# Mutating a helical minibinder against a copper-binding protein

The target is a four-helix bundle copper-binding protein from Cytophagales: MEAMQHEHTHTDTCFDCAETCERCVTALLEMGEEDSKGHDLTACIKLCRDCADICTLCGRLEARGSQFMKSYMTVCAEACEACAAECEKHADHVAHCKACAEACRKCAEECRAMAA

The starting binder has 90 residues: MRDEAEEELIELLRKEDELVQKMEEIEEEMEAEILEIFAAREAKRKGKGGKEGEKRLIKRFRRLQRDYLRILRELQRVDIKIEDIIKELS

Backbone model:
Amino acid sequence: MEAMQHEHTHTDTCFDCAETCERCVTALLEMGEEDSKGHDLTACIKLCRDCADICTLCGRLEARGSQFMKSYMTVCAEACEACAAECEKHADHVAHCKACAEACRKCAEECRAMAA
Amino acid sequence: MRDEAEEELIELLRKEDELVQKMEEIEEEMEAEILEIFAAREAKRKGKGGKEGEKRLIKRFRRLQRDYLRILRELQRVDIKIEDIIKELS
């Protein structure tokens, strides 16, 4: 029972992170230039989109038990960490960026623990 | 029983392909909308566009994203189910 529940826990984390990153992109796009207070949100949008795609594949590889999952989790952790760091710069003025950074930090921690 | 599981697996693999194809199509549309949103912002900065054009494009992007996320969660469920069936058949 516990082992079966744990077999899909990281898959859920990866897909949660992918969803959160996608929602962050929408929130960043909804900010007008005045609301961004002169911040360039393009880097955050790019990282959120990359992280969403990377986490989607990570979750899919984990779900199917791919032999490449441990190697890929290193890439996923790096992407999630970069995305989290960028989102944290905007957490005070983009509400969804705080949630995205937290989801990315959780996903990265899980990926690094499983890759070890 | 194995025949039924194998038939279900085939149906799920076809569904997975369909979901991936839909996600790719929506992702391409979302990319195009991002470019249009930035172009509308540039035109507004130069005094050639209005607020309603940008709002319409953002509303369209939200609709695409909503569909994308629904399909993403369906893909999650399908991929998990496929692996469960493969393990049972192994």

The site is mostly helical. Binder helix 2 runs past target L29, T26, E22, E19 and F15 toward the loop bearing E7 and H8, while helix 1 meets target L29, I45, R49, R60 and R64.

All structures and binding outcomes here come from computation, not experiment. Each candidate is built on the baseline, the best design so far, and its mutations are carried forward only if it improves on that design. Mutated positions always belong to the binder.

## E31N and Q76I

The predicted verdict on E31N with Q76I is a severely impaired binder. On helix 1, N31 reduces a salt bridge with target R49 to a hydrogen bond. On helix 2, I76 still touches target F15 but cannot keep glutamine's hydrogen bond to D12. Binder R73 also loses its bridge to target D16, so weakened polar pairing is a plausible cause.

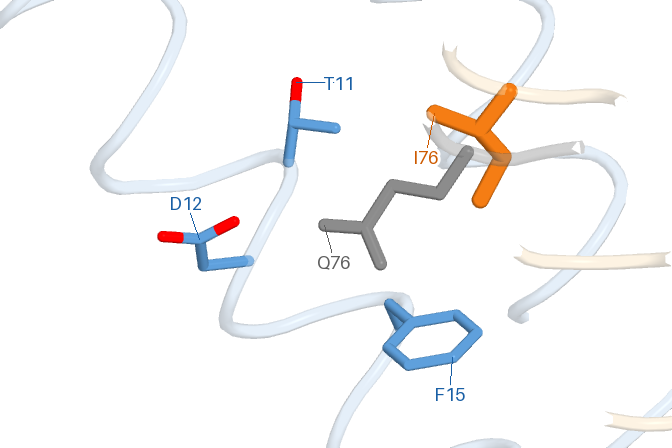
Q76I beside target T11, D12 and F15, with the old side chain gray, the new one orange and target residues blue. Each close-up shows one of several predicted models, with close polar atoms joined by dashes; the text counts only contacts that most of the models share.

## E16Y and Y68F

E16Y and Y68F make the binder much worse in the model. E16, on helix 1, forms salt bridges with target R60 and R64; tyrosine offers hydrogen bonds without the complementary charge. Binder D79 loses its bridge to R60 as well. Since F68 preserves the contact with target E22, suspicion falls mainly on position 16.

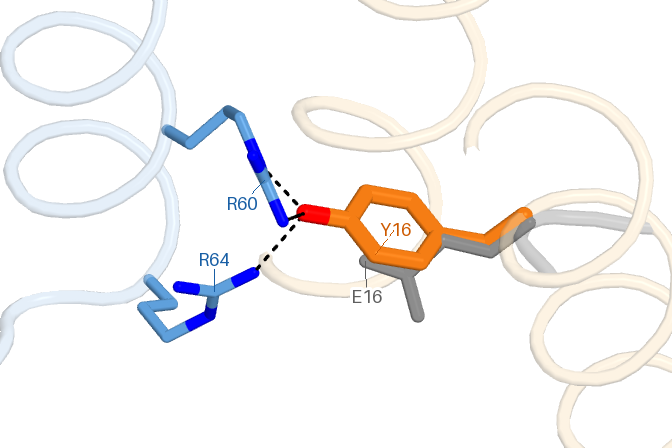
E16Y with target R60 and R64.

## E16L and L72Y

E16L with L72Y is likely a major setback. No reliable bound arrangement emerges, so the new contacts are unknown. Leucine cannot pair with the target arginines as E16 does, and tyrosine may be too large for the space that L72, on helix 2, fills against target F15 and T56.

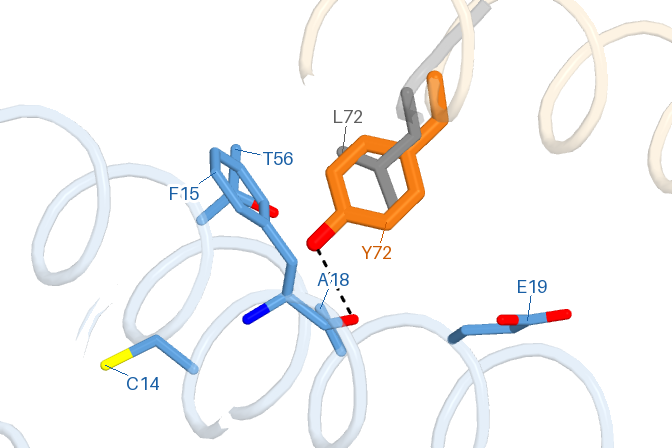
L72Y with target C14, F15, A18, E19 and T56.

## F38P and D84T

Given F38P and D84T, the candidate is expected to fall short of the baseline. F38 rests against target L29 and I45, whereas proline makes no lasting contact and may distort helix 1. D84 only grazes target H8, and T84 finds no steady partner. Losing the hydrophobic ring seems the larger change.

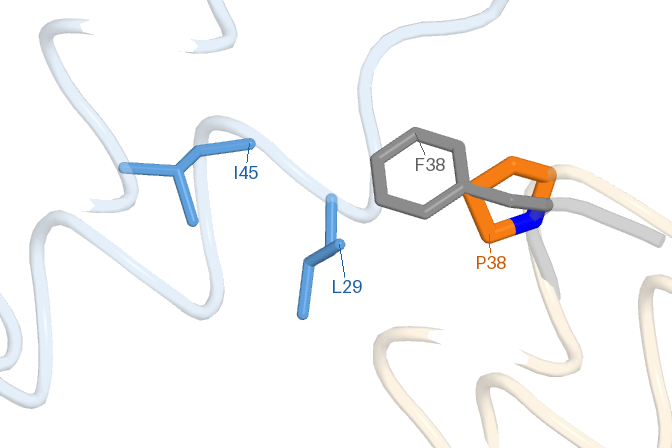
F38P with target L29 and I45.

## L69F and R73W

With L69F and R73W, predicted affinity drops sharply. In the middle of helix 2, L69 lies against target E19, E22 and R23, and R73 forms salt bridges with D16 and E19. The mutant cannot be placed with confidence. Its rings may crowd this surface, and tryptophan removes a charge suited to the acidic patch.

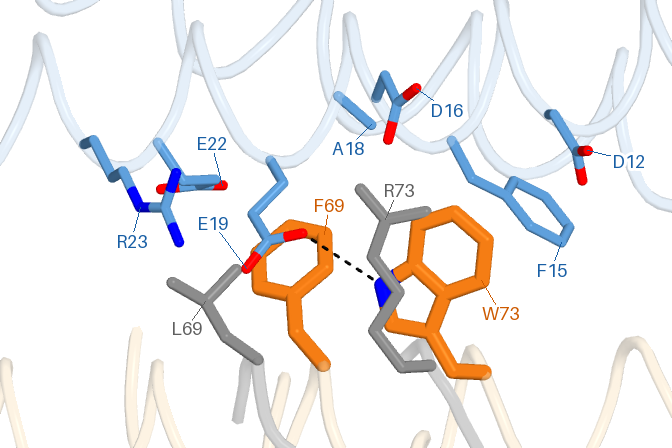
R73W and L69F with target D12, F15, D16, A18, E19, E22 and R23.

## L69K and Q76H

L69K with Q76H yields a greatly impaired binder by prediction. Again the binding geometry is uncertain. Lysine might seem suited to target E19 and E22, but R23 is also near, and leucine may fit better against these side chains' aliphatic stems. Histidine may not reproduce Q76's hydrogen bond to target D12.

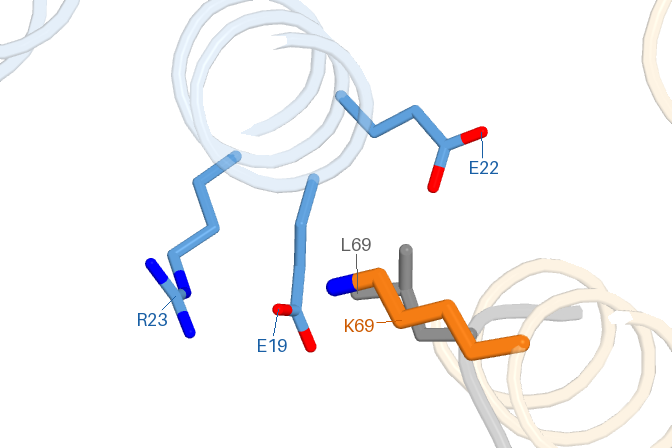
L69K with target E19, E22 and R23.

## I58N and F61L

I58N and F61L worsen modelled binding. Early in helix 2, N58 keeps isoleucine's contact with target E30. F61, however, covers target V25, T26 and L29, and the smaller leucine reaches only L29. Reduced coverage of this largely nonpolar patch could explain the decline.

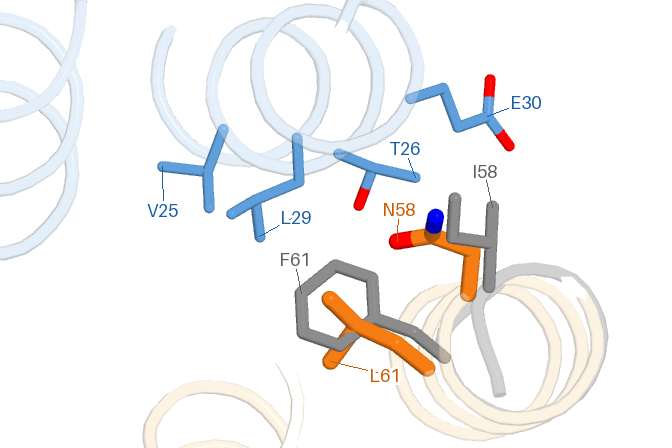
F61L and I58N with target V25, T26, L29 and E30.

## F61Y and L72I

F61Y with L72I is likely a setback. Y61 adds a hydrogen bond to target E22 and keeps V25 and L29, though it loses T26. I72 retains target F15 but gives up T56. Isoleucine branches closer to the backbone than leucine and may fit less well here.

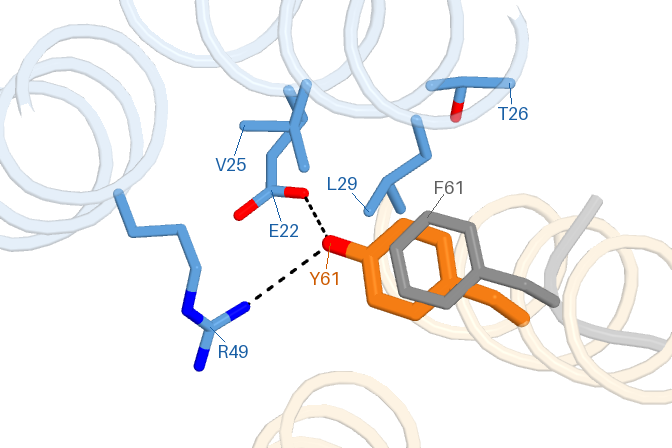
F61Y with target E22, V25, T26, L29 and R49.

## I58V and F61H

Carrying I58V and F61H, the candidate is expected to roughly equal the baseline. H61 keeps a flat ring against target T26 and L29 but loses V25, while V58 touches L29 as well as E30. These exchanges may offset each other. Neither mutation is retained.

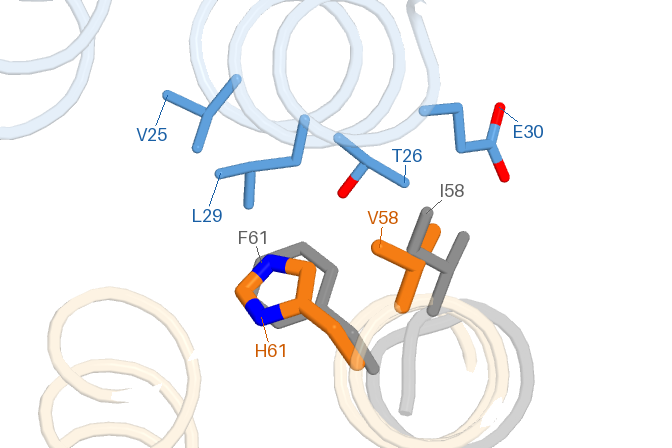
F61H and I58V with target V25, T26, L29 and E30.

## F61Y and Q76E

F61Y and Q76E leave predicted affinity about level. Y61 hydrogen-bonds to target E22 while covering V25, T26 and L29. E76 stays against target F15 but replaces the hydrogen bond to D12 with neighbouring negative charges. A gain at one position may cancel a loss at the other, and the baseline stands.

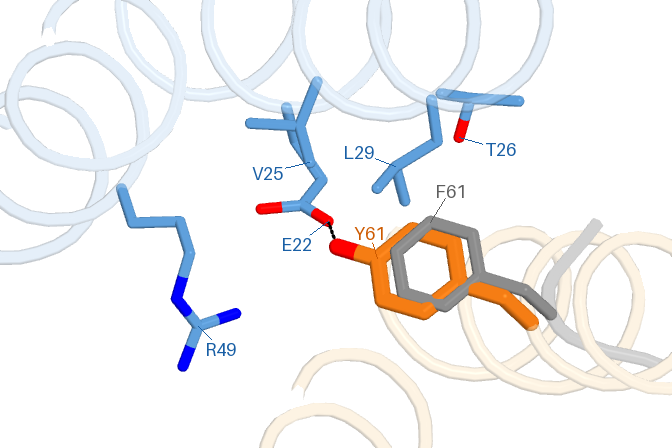
F61Y beside target E22, V25, T26, L29 and R49.

## E31R and D84M

The computed verdict on E31R with D84M is an impaired binder. Reversing the charge at position 31 turns the salt bridge with target R49 into a probable repulsion. M84 leaves H8 for the target's terminal M1, apparently without compensating. Together with the E31N candidate, this points to an acid at position 31.

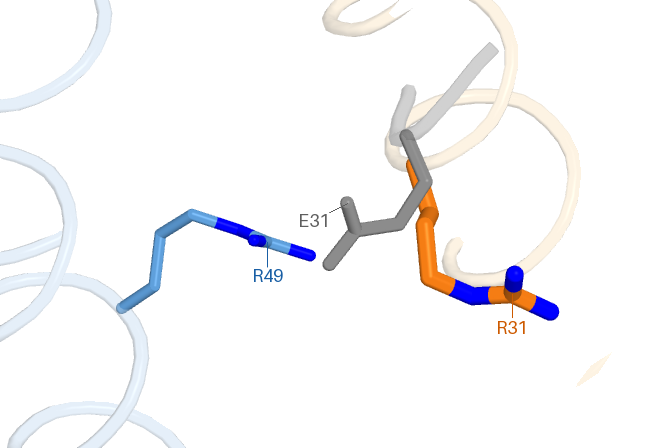
E31R with target R49.

## E16Y and K87L

E16Y and K87L weaken predicted binding greatly. Y16 again trades salt bridges with target R60 and R64 for hydrogen bonds, and binder D79 again loses its bridge to R60. Near the end of helix 2, L87 forfeits lysine's pairing with target E7. Similar outcomes with different partner mutations strengthen the case for E16.

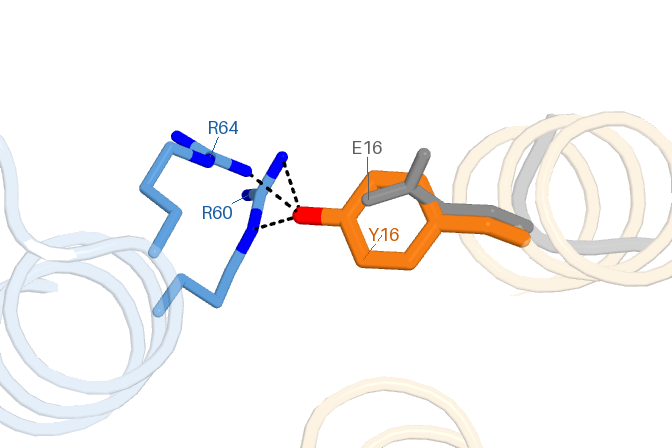
E16Y beside target R60 and R64.

## F61L and I80F

F61L with I80F is likely a step backward. L61 only skims target T26 and L29, again covering less than the aromatic ring. Farther along helix 2, F80 keeps target T11 but loses H8 despite its greater size. Either change could contribute.

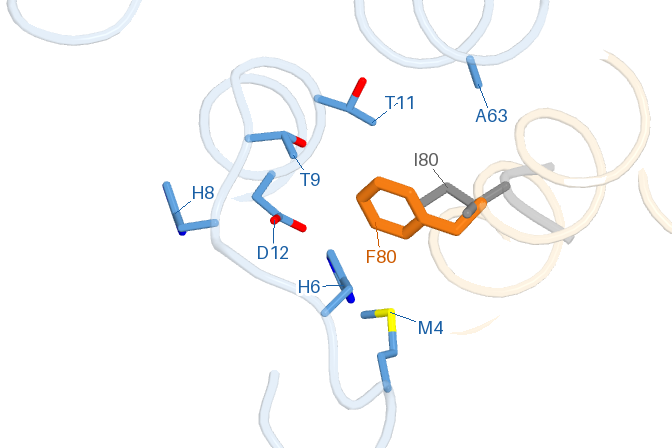
I80F with target M4, H6, H8, T9, T11, D12 and A63.

## F61Y and E83R

Given F61Y and E83R, the candidate is expected to surpass the baseline. Y61 combines coverage of target V25, T26 and L29 with the hydrogen bond to E22, this time with L72 and Q76 intact. Late in helix 2, R83 keeps target A63, leaves R64 and hydrogen-bonds to T9. Binder L72 gains target A18 and E19, although binder D79 loses its bridge to R60. Neither mutation can take sole credit, and both enter the new baseline.

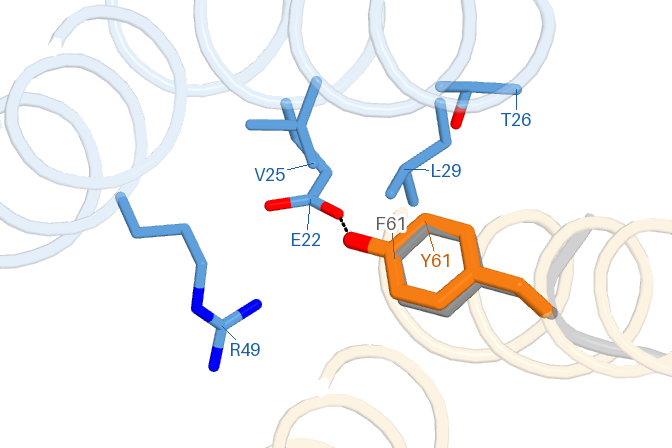
F61Y shown with target E22, V25, T26, L29 and R49.

## D79V and R83Q

D79V and R83Q raise predicted affinity. In the baseline, D79 touches target R60 and A63 without a salt bridge, so its charge may contribute little. Valine instead sets a nonpolar side chain against F15 and R60. Q83 gives up the hydrogen bond to target T9 but contacts H8 and A63, and binder I80 also reaches H8. Closer packing may explain the gain, and both mutations are carried forward.

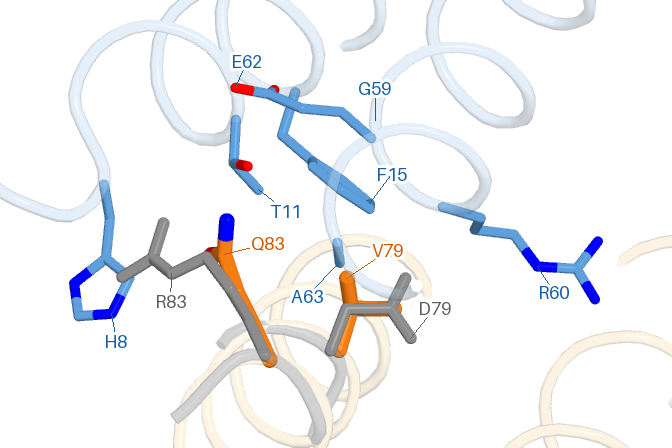
D79V and R83Q with target H8, T11, F15, G59, R60, E62 and A63.

## M30G and K87E

M30G with K87E gives an essentially equivalent binder in the model. On helix 1, glycine loses methionine's contact with target E22 and only brushes R49. K87 is by now marginal to target E7, as E87 is to H6. Binder Y61 switches its hydrogen bond from target E22 to R49. Both mutated positions appear tolerant, and the baseline is unchanged.

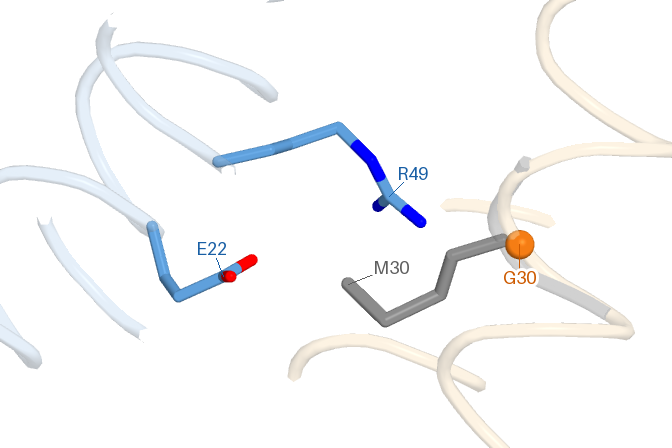
M30G with target E22 and R49.

## The resulting design

The best design carries F61Y, D79V and E83Q relative to the start. It is predicted to bind far better, with a confidently modelled interface: MRDEAEEELIELLRKEDELVQKMEEIEEEMEAEILEIFAAREAKRKGKGGKEGEKRLIKRYRRLQRDYLRILRELQRVVIKIQDIIKELS

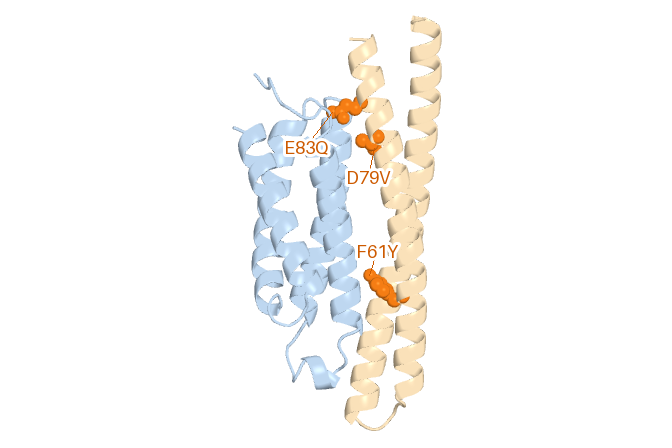
The final complex, with the target pale blue, the binder pale orange and side chains that differ from the start as orange spheres.

## What the target asks of a binder

Because mutations come in pairs, individual preferences remain inferences. On binder helix 1, the predictions favor acids at 16 and 31, facing target R60, R64 and R49, and a large hydrophobic side chain at 38 against I45.

On binder helix 2, they favor a ring at 61 over target V25, T26 and L29, with tyrosine also reaching E22. Leucine suits 69 and 72, arginine at 73 complements target E19, and glutamine at 76 bonds to D12. Valine at 79, isoleucine at 80 and glutamine at 83 suit the surface around target F15, H8 and A63.

The predictions weigh against removing the helix 1 acids, proline at 38, leucine at 61, lysine at 69, and bulky aromatics at 69, 72 or 73.